Q: The target is the archaeal UPF0215 protein JJ59_02385.

Target sequence: MKEGVRLLAVASGPIYERKKRTTLLVGIIGRMGTIEGVISDRIIVDGNDATSKIIKMARKSRFGDQIKLIAINGIALAGLNVVDVKSVERRTGIPVIVLTRKKPDFKALEKALMNSGEDRDSINGKIAVVKALNAERPFKRAHGFHVQSDGKIDQDKIVATAFELLRLAHMIANGVSTGISKGRI

Starting minibinder: MEEKIEKVLESVAKNLSEKFGDSEKVDVKKFKLVAEQLTKEPFAKLLSKSFIEGVLKLAEDEVEKALKE

The two are predicted to dock like this:
Amino acid sequence: MKEGVRLLAVASGPIYERKKRTTLLVGIIGRMGTIEGVISDRIIVDGNDATSKIIKMARKSRFGDQIKLIAINGIALAGLNVVDVKSVERRTGIPVIVLTRKKPDFKALEKALMNSGEDRDSINGKIAVVKALNAERPFKRAHGFHVQSDGKIDQDKIVATAFELLRLAHMIANGVSTGISKGRI
Amino acid sequence: MEEKIEKVLESVAKNLSEKFGDSEKVDVKKFKLVAEQLTKEPFAKLLSKSFIEGVLKLAEDEVEKALKE
Repeated sequence: MKEGVRLLAVASGPIYERKKRTTLLVGIIGRMGTIEGVISDRIIVDGNDATSKIIKMARKSRFGDQIKLIAINGIALAGLNVVDVKSVERRTGIPVIVLTRKKPDFKALEKALMNSGEDRDSINGKIAVVKALNAERPFKRAHGFHVQSDGKIDQDKIVATAFELLRLAHMIANGVSTGISKGRI
Repeated sequence: MEEKIEKVLESVAKNLSEKFGDSEKVDVKKFKLVAEQLTKEPFAKLLSKSFIEGVLKLAEDEVEKALKE
């Protein structure tokens, strides 16, 4: 009997650390009832490297091709570092699920990008990626979460497990960064 | 069982304090607070010694990078 899908849950560290242009990127590997490993990298705050770093992390895992799902908490990590979900899926062969507890506000994301001070081509590229994904994969409500997926792997148990692993990844990324704790790591 | 996880996390804080305790870039008290938060989560009982040792290694690597700056 197959007990569960093995996931890679990826979260980034705090973006309010002084004088730092990068933050920690933490991946947790696990499945329902089992937390199996931790892997890390660094990611540029508001940068463009989230896609490549997630792909690298999935490929470098000692679990190899056994990872069947990648989970992220929102379409952007480390502030405005937008993940190109379709590129991750194409280059790894692993479906990506985007999870949030609160309803995503894409107008707010677009506004933040426009005000980011990034070069115009970068801003336009990030907006295009987000809009294209949302048109193909509208968010659905599942078991108290907002879920964006390819529709094949968004069962309640998988979503709940993914969110637990994302919480752990986030807590580790914040804690190890040794920056300012907001008391809810 | 949960005491074993707490003892491993305390050992992490002790090792970091011994190695980096005089550094102005390291706040060992914050590592202890994070460890306490982790033990209160529903997933805490799923955390193995080897997983926590992996987190320790990650933390040591990040402190070493910060000290080279």

A: All structures and binding effects here are computed, not measured.

Q: What does Leu46Lys do in the binder?

A: Leu46, in a loop, rests against target Gly33 and Ile35. The swap is predicted to be neutral, so the starting design remains the parent, the best so far. Lysine keeps both contacts and adds a salt bridge to target Glu164, without evident benefit.

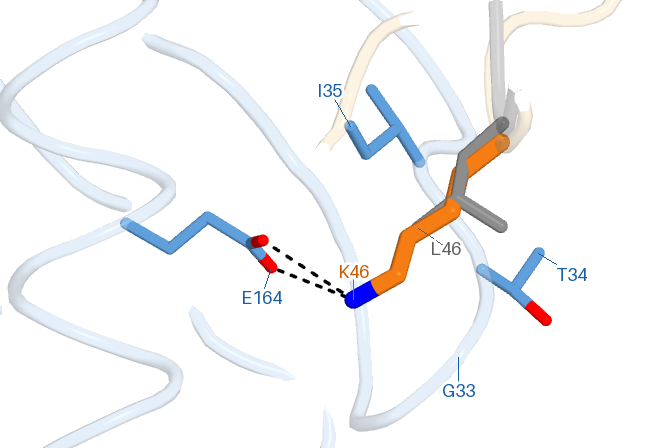
Leu46Lys near target Gly33, Ile35 and Glu164, with the old side chain gray, the new one orange and target residues blue. Dashes in these pictures mark polar contacts in a single prediction; a bond that most other predictions lack is treated as absent in the text.

Q: And Leu38Phe with Glu62Tyr?

A: Leu38 in helix 2 touches target Met171; Glu62 in helix 3 meets target Leu24 and Val176 and pairs with Arg42. This design scores far below the parent. No reliable pose emerges; added bulk or the lost charge could be responsible.

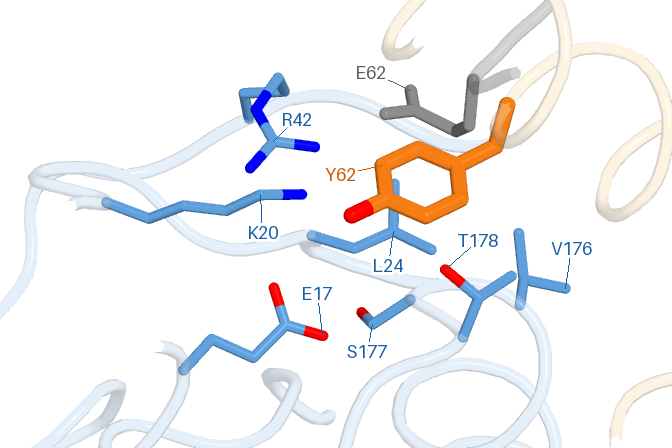
Glu62Tyr overlaid on the parent's pose, near target Leu24, Arg42 and Val176.

Q: What about Phe31Val?

A: Phe31 in helix 2 lies against target Val176. The swap is predicted to be strongly deleterious. The binder's placement becomes uncertain, perhaps because valine is short and suits helices poorly.

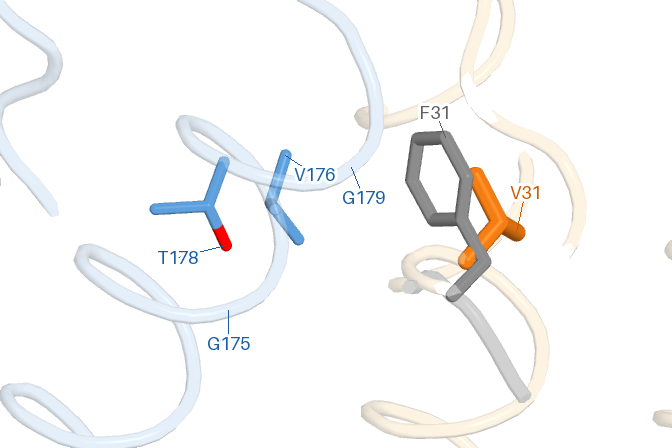
Phe31Val near target Gly175, Val176 and Gly179.

Q: How does Leu46Met fare?

A: Replacing the leucine beside target Gly33 and Ile35 gives a design that scores below the parent. It has no dependable pose, so contacts cannot explain why.

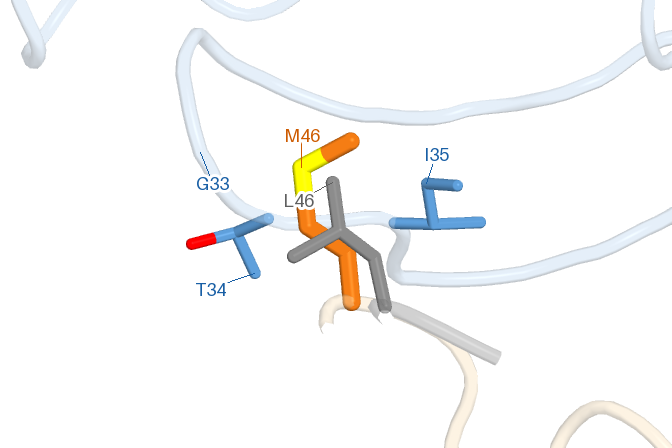
Leu46Met near target Gly33, Thr34 and Ile35.

Q: Suppose Phe43Leu, Leu46Lys, Leu47Phe and Ala59Ile come together?

A: In the loop, Phe43 touches target Leu168, Leu46 meets target Gly33 and Ile35, and Leu47 grazes target Ile35 and Leu168. Ala59 in helix 3 contacts target Val176. The design scores above the parent and replaces it.

Leu43 now meets target Ile35 and Glu164, Phe47 settles against target Ile35 and Leu168, and Ile59 only brushes target Val176. Lys46 hydrogen-bonds to the target backbone at Met32 and Ile35, as does binder Ser48 at Ile35 and Glu36. A better-seated loop may explain the gain, but no single swap can be credited.

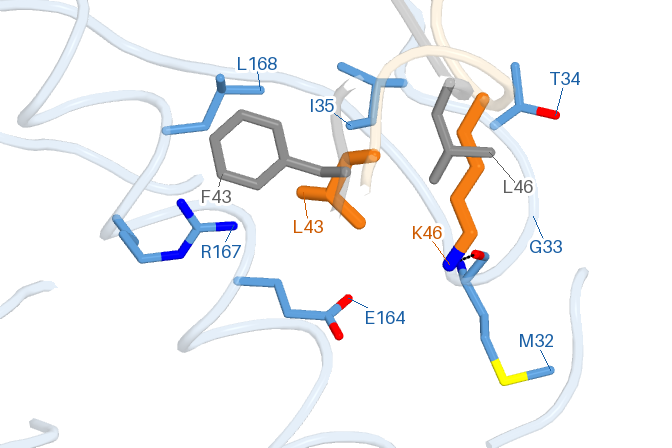
Leu46Lys and Phe43Leu near target Met32, Ile35, Glu164 and Leu168.

Q: What about Phe31Tyr, Val34Ser, Glu41Lys and Phe51Trp?

A: Phe31 touches target Val176, Gly179 and Ile180, Val34 covers target Gly175, and Glu41 pairs with target Arg167. Phe51 in helix 3 occupies a hydrophobic target patch including Ile28, Ile35, Val38, Leu168 and Ile172. The combination scores far below the parent, with no trustworthy pose. Tryptophan may crowd the patch, and lysine may repel the arginine.

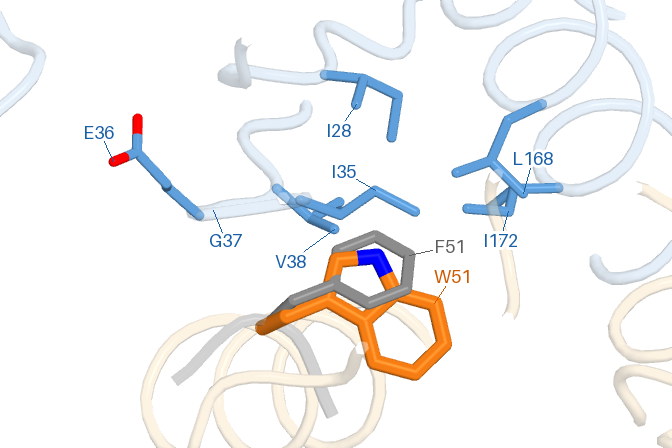
Phe51Trp among target Ile28, Ile35, Val38, Leu168 and Ile172.

Q: And Phe31Leu alone?

A: Phe31 again starts against target Val176, Gly179 and Ile180. This swap is predicted to be beneficial and is carried forward. Leucine keeps the Val176 and Gly179 contacts on the target. It may fit more easily than phenylalanine while offering more reach and helix stability than valine.

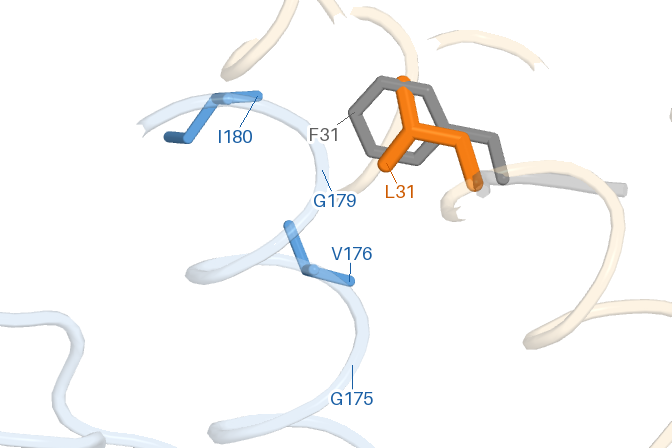
Phe31Leu near target Val176, Gly179 and Ile180.

Q: What do Glu41Ser and Val63Ile do?

A: Loop residue Glu41 contacts target Arg167 and Leu168, while Val63 in helix 3 grazes target Ile180. The design scores level with the parent, which stays. Ser41 loses the salt bridge and Ile63 leans on target Ile180; the effects may cancel, or both may be small.

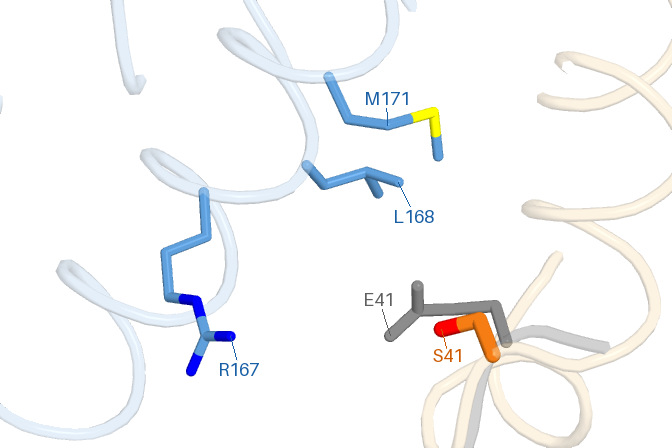
Glu41Ser near target Arg167, Leu168 and Met171.

Q: How about Lys14Glu with Ala66Lys?

A: Lys14 in helix 1 has no lasting target contact, and Ala66 in helix 3 hardly reaches target Ile180. Scoring above the parent, this design takes its place. Lys66 and binder Val26 now rest on target Ile180, while Glu14 stays off the interface. Either the added packing or the redistributed charge could help.

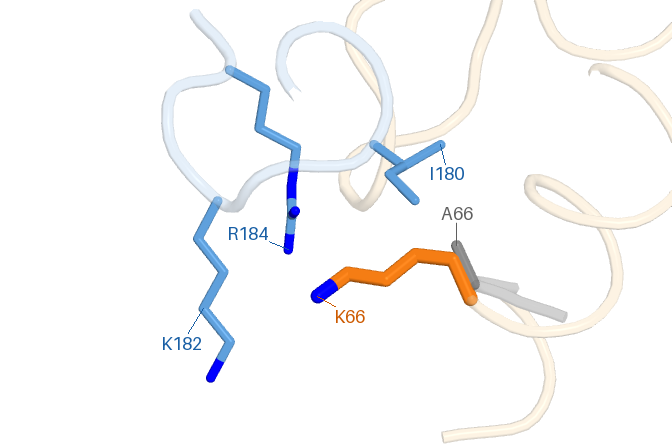
Ala66Lys near target Ile180, Lys182 and Arg184.

Q: What happens with Glu24Tyr, Val26Ala, Lys46Leu and Leu58Val?

A: In the loops, Glu24 has no stable target partner, Val26 touches target Ile180, and Lys46 bonds to target Met32, Ile35 and Glu164. Leu58 in helix 3 meets target Ser40 and Val176. Together the swaps are predicted to be strongly deleterious.

Tyr24 gains target Lys182 and Val58 gains target Val38, but Ala26 loses its contact, and Leu46 gives up the bonds to target Met32 and Glu164. Those losses may outweigh the gains, although leucine and lysine score alike at position 46 in the starting design.

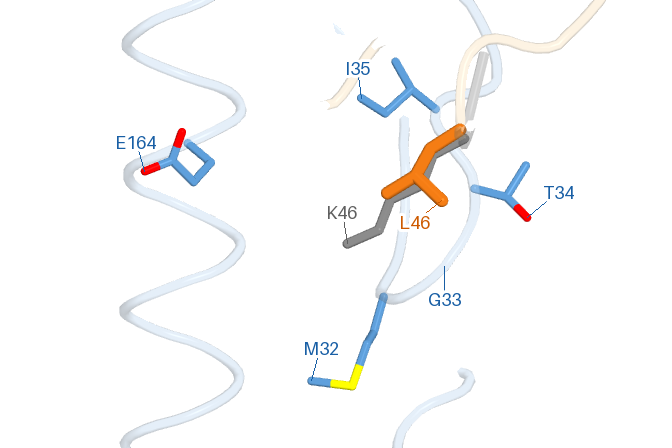
Lys46Leu near target Met32, Ile35 and Glu164.

Q: And Val34Asn, Leu43Asp and Ser48Pro?

A: Val34 in helix 2 sits on target Gly175, Leu43 touches target Ile35, Glu164 and Leu168, and Ser48 bonds to the target backbone at Ile35 and Glu36. The design scores far below the parent and cannot be placed reliably. Plausibly, polar groups spoil the packing, aspartate repels target Glu164, and proline removes a backbone hydrogen-bond donor.

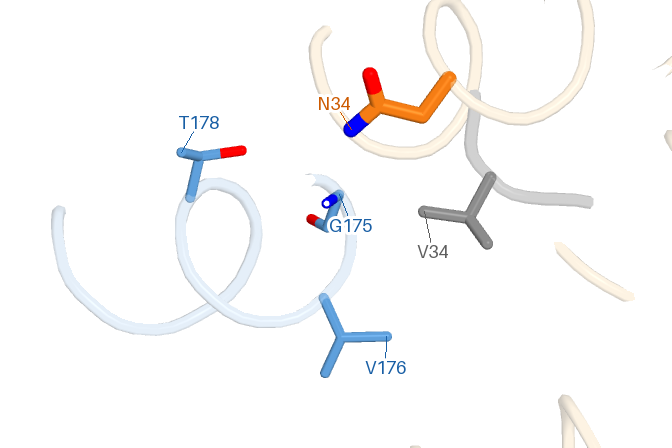
Val34Asn near target Gly175, Val176 and Thr178.

Q: What of Leu33Asn, Phe47Leu, Ser50Ala and Val63Ile?

A: Leu33 in helix 2 is off the interface, and Phe47 presses on target Ile35 and Leu168. Ser50 skims target Glu36 and Phe63; binder Val63 skims target Ile180. This set is predicted to be highly deleterious. Ile63 gains packing on target Ile180, but Leu47 loses target Leu168, Ala50 loses touch, and binder Phe51 loses target Ile172. Looser central packing is a possible cause, and asparagine may weaken helix 2.

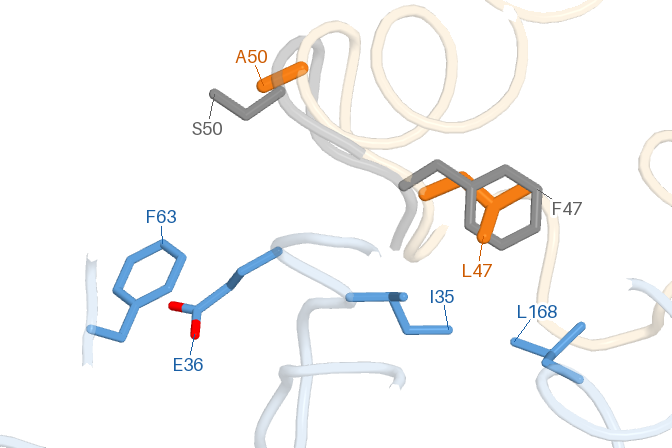
Phe47Leu and Ser50Ala near target Ile35, Glu36, Phe63 and Leu168.

Q: How does Asp27Tyr fare?

A: Loop residue Asp27 lies against target Gly179, their backbones hydrogen-bonded. The swap scores far below the parent. Tyrosine holds no target contact, binder Val26 loses target Ile180, and binder Leu31 loses target Gly179, suggesting that the ring displaces the loop.

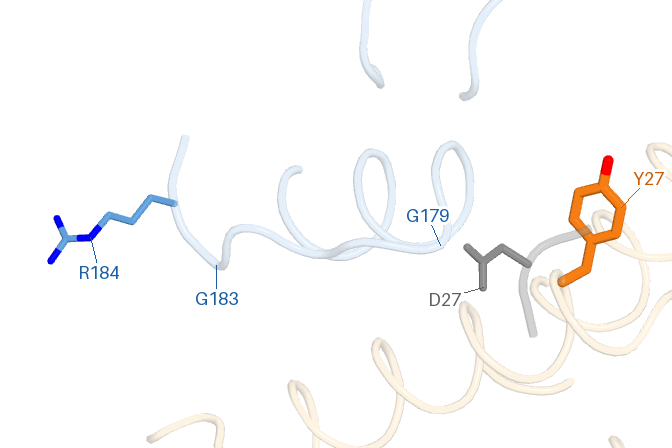
Asp27Tyr near target Gly179, Gly183 and Arg184.

Q: What about Val12Ile, Phe20Tyr and Glu41Asp?

A: Val12 and Phe20 in helix 1 lie outside the interface; Glu41 contacts target Arg167 and Leu168. The trio is predicted to be beneficial and gives the new parent. Asp41 keeps only the salt bridge, Ile12 and Tyr20 gain no partners, and binder Leu31 loses target Val176. The contacts do not explain the improvement.

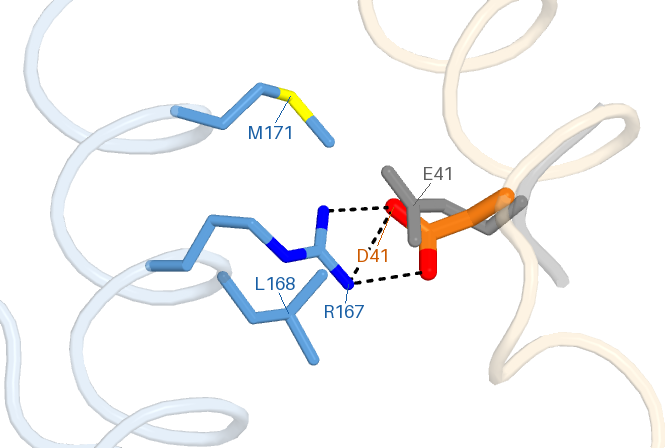
Glu41Asp near target Arg167, Leu168 and Met171.

Q: And Ser17Val, Asp41Ser, Ile52Val and Val63Ile?

A: Ser17 in helix 1 and Ile52 in helix 3 lack stable target contacts, Asp41 pairs with target Arg167, and Val63 brushes target Ile180. The predicted effect is neutral, so the parent stays. The salt bridge disappears, possibly offset by new packing from binder Ile63, Leu31 and Leu43.

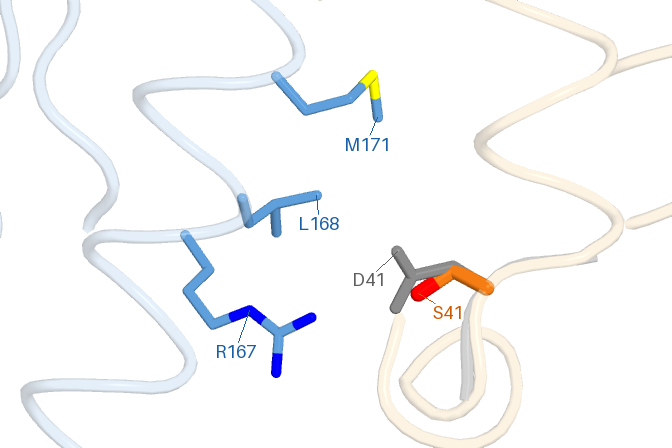
Asp41Ser near target Arg167, Leu168 and Met171.

Q: What do Glu6Lys, Gln37Arg and Val63Ile do?

A: Glu6 in helix 1 is off the interface, Gln37 in helix 2 touches target Met171, and Val63 grazes target Ile180. The design scores about even with the parent and is not kept. Arg37 preserves its contact, and Ile63 rests on target Ile180, apparently adding little.

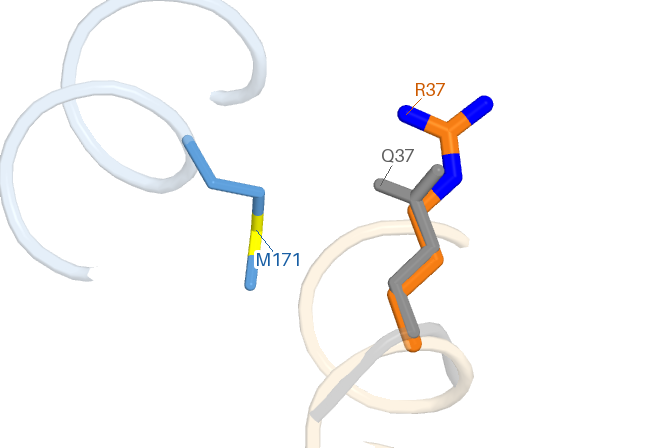
Gln37Arg near target Met171.

Q: Which design is best overall?

A: The one carrying Val12Ile, Lys14Glu, Phe20Tyr, Phe31Leu, Glu41Asp, Phe43Leu, Leu46Lys, Leu47Phe, Ala59Ile and Ala66Lys. It scores far above the start, with a confidently predicted interface.

Final sequence: MEEKIEKVLESIAENLSEKYGDSEKVDVKKLKLVAEQLTKDPLAKKFSKSFIEGVLKLIEDEVEKKLKE

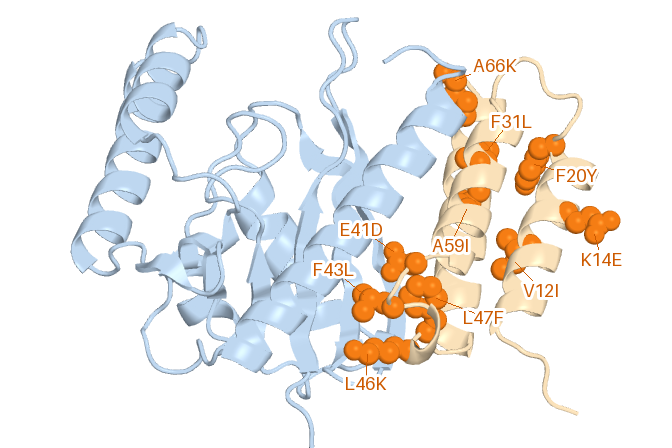
The final complex, with the target pale blue, the binder pale orange and side chains that differ from the start as orange spheres.

Q: What does this target want from a binder?

A: The predictions favor a hydrophobic center, with binder Phe47 and Phe51 against the target patch around Ile35 and Leu168, and binder Lys46 and Ser48 hydrogen-bonding to the backbone of the neighboring target strand. Nonpolar Val34, Leu38 and Leu58 cover target Gly175, Met171 and Val176, while binder Glu62 pairs with target Arg42. Single swaps support leucine over phenylalanine or valine at binder position 31, and aspartate over tyrosine at 27, both beside target Gly179. An acid at 41 pairs with target Arg167 but appears dispensable, at least alongside Val63Ile.

In the binder, the predictions disfavor Val31, Tyr27 and Met46. Larger aromatics at 38, 51 or 62, polar residues at 34 or 43, leucine at 47 and proline at 48 also look risky, though that evidence comes only from combined swaps.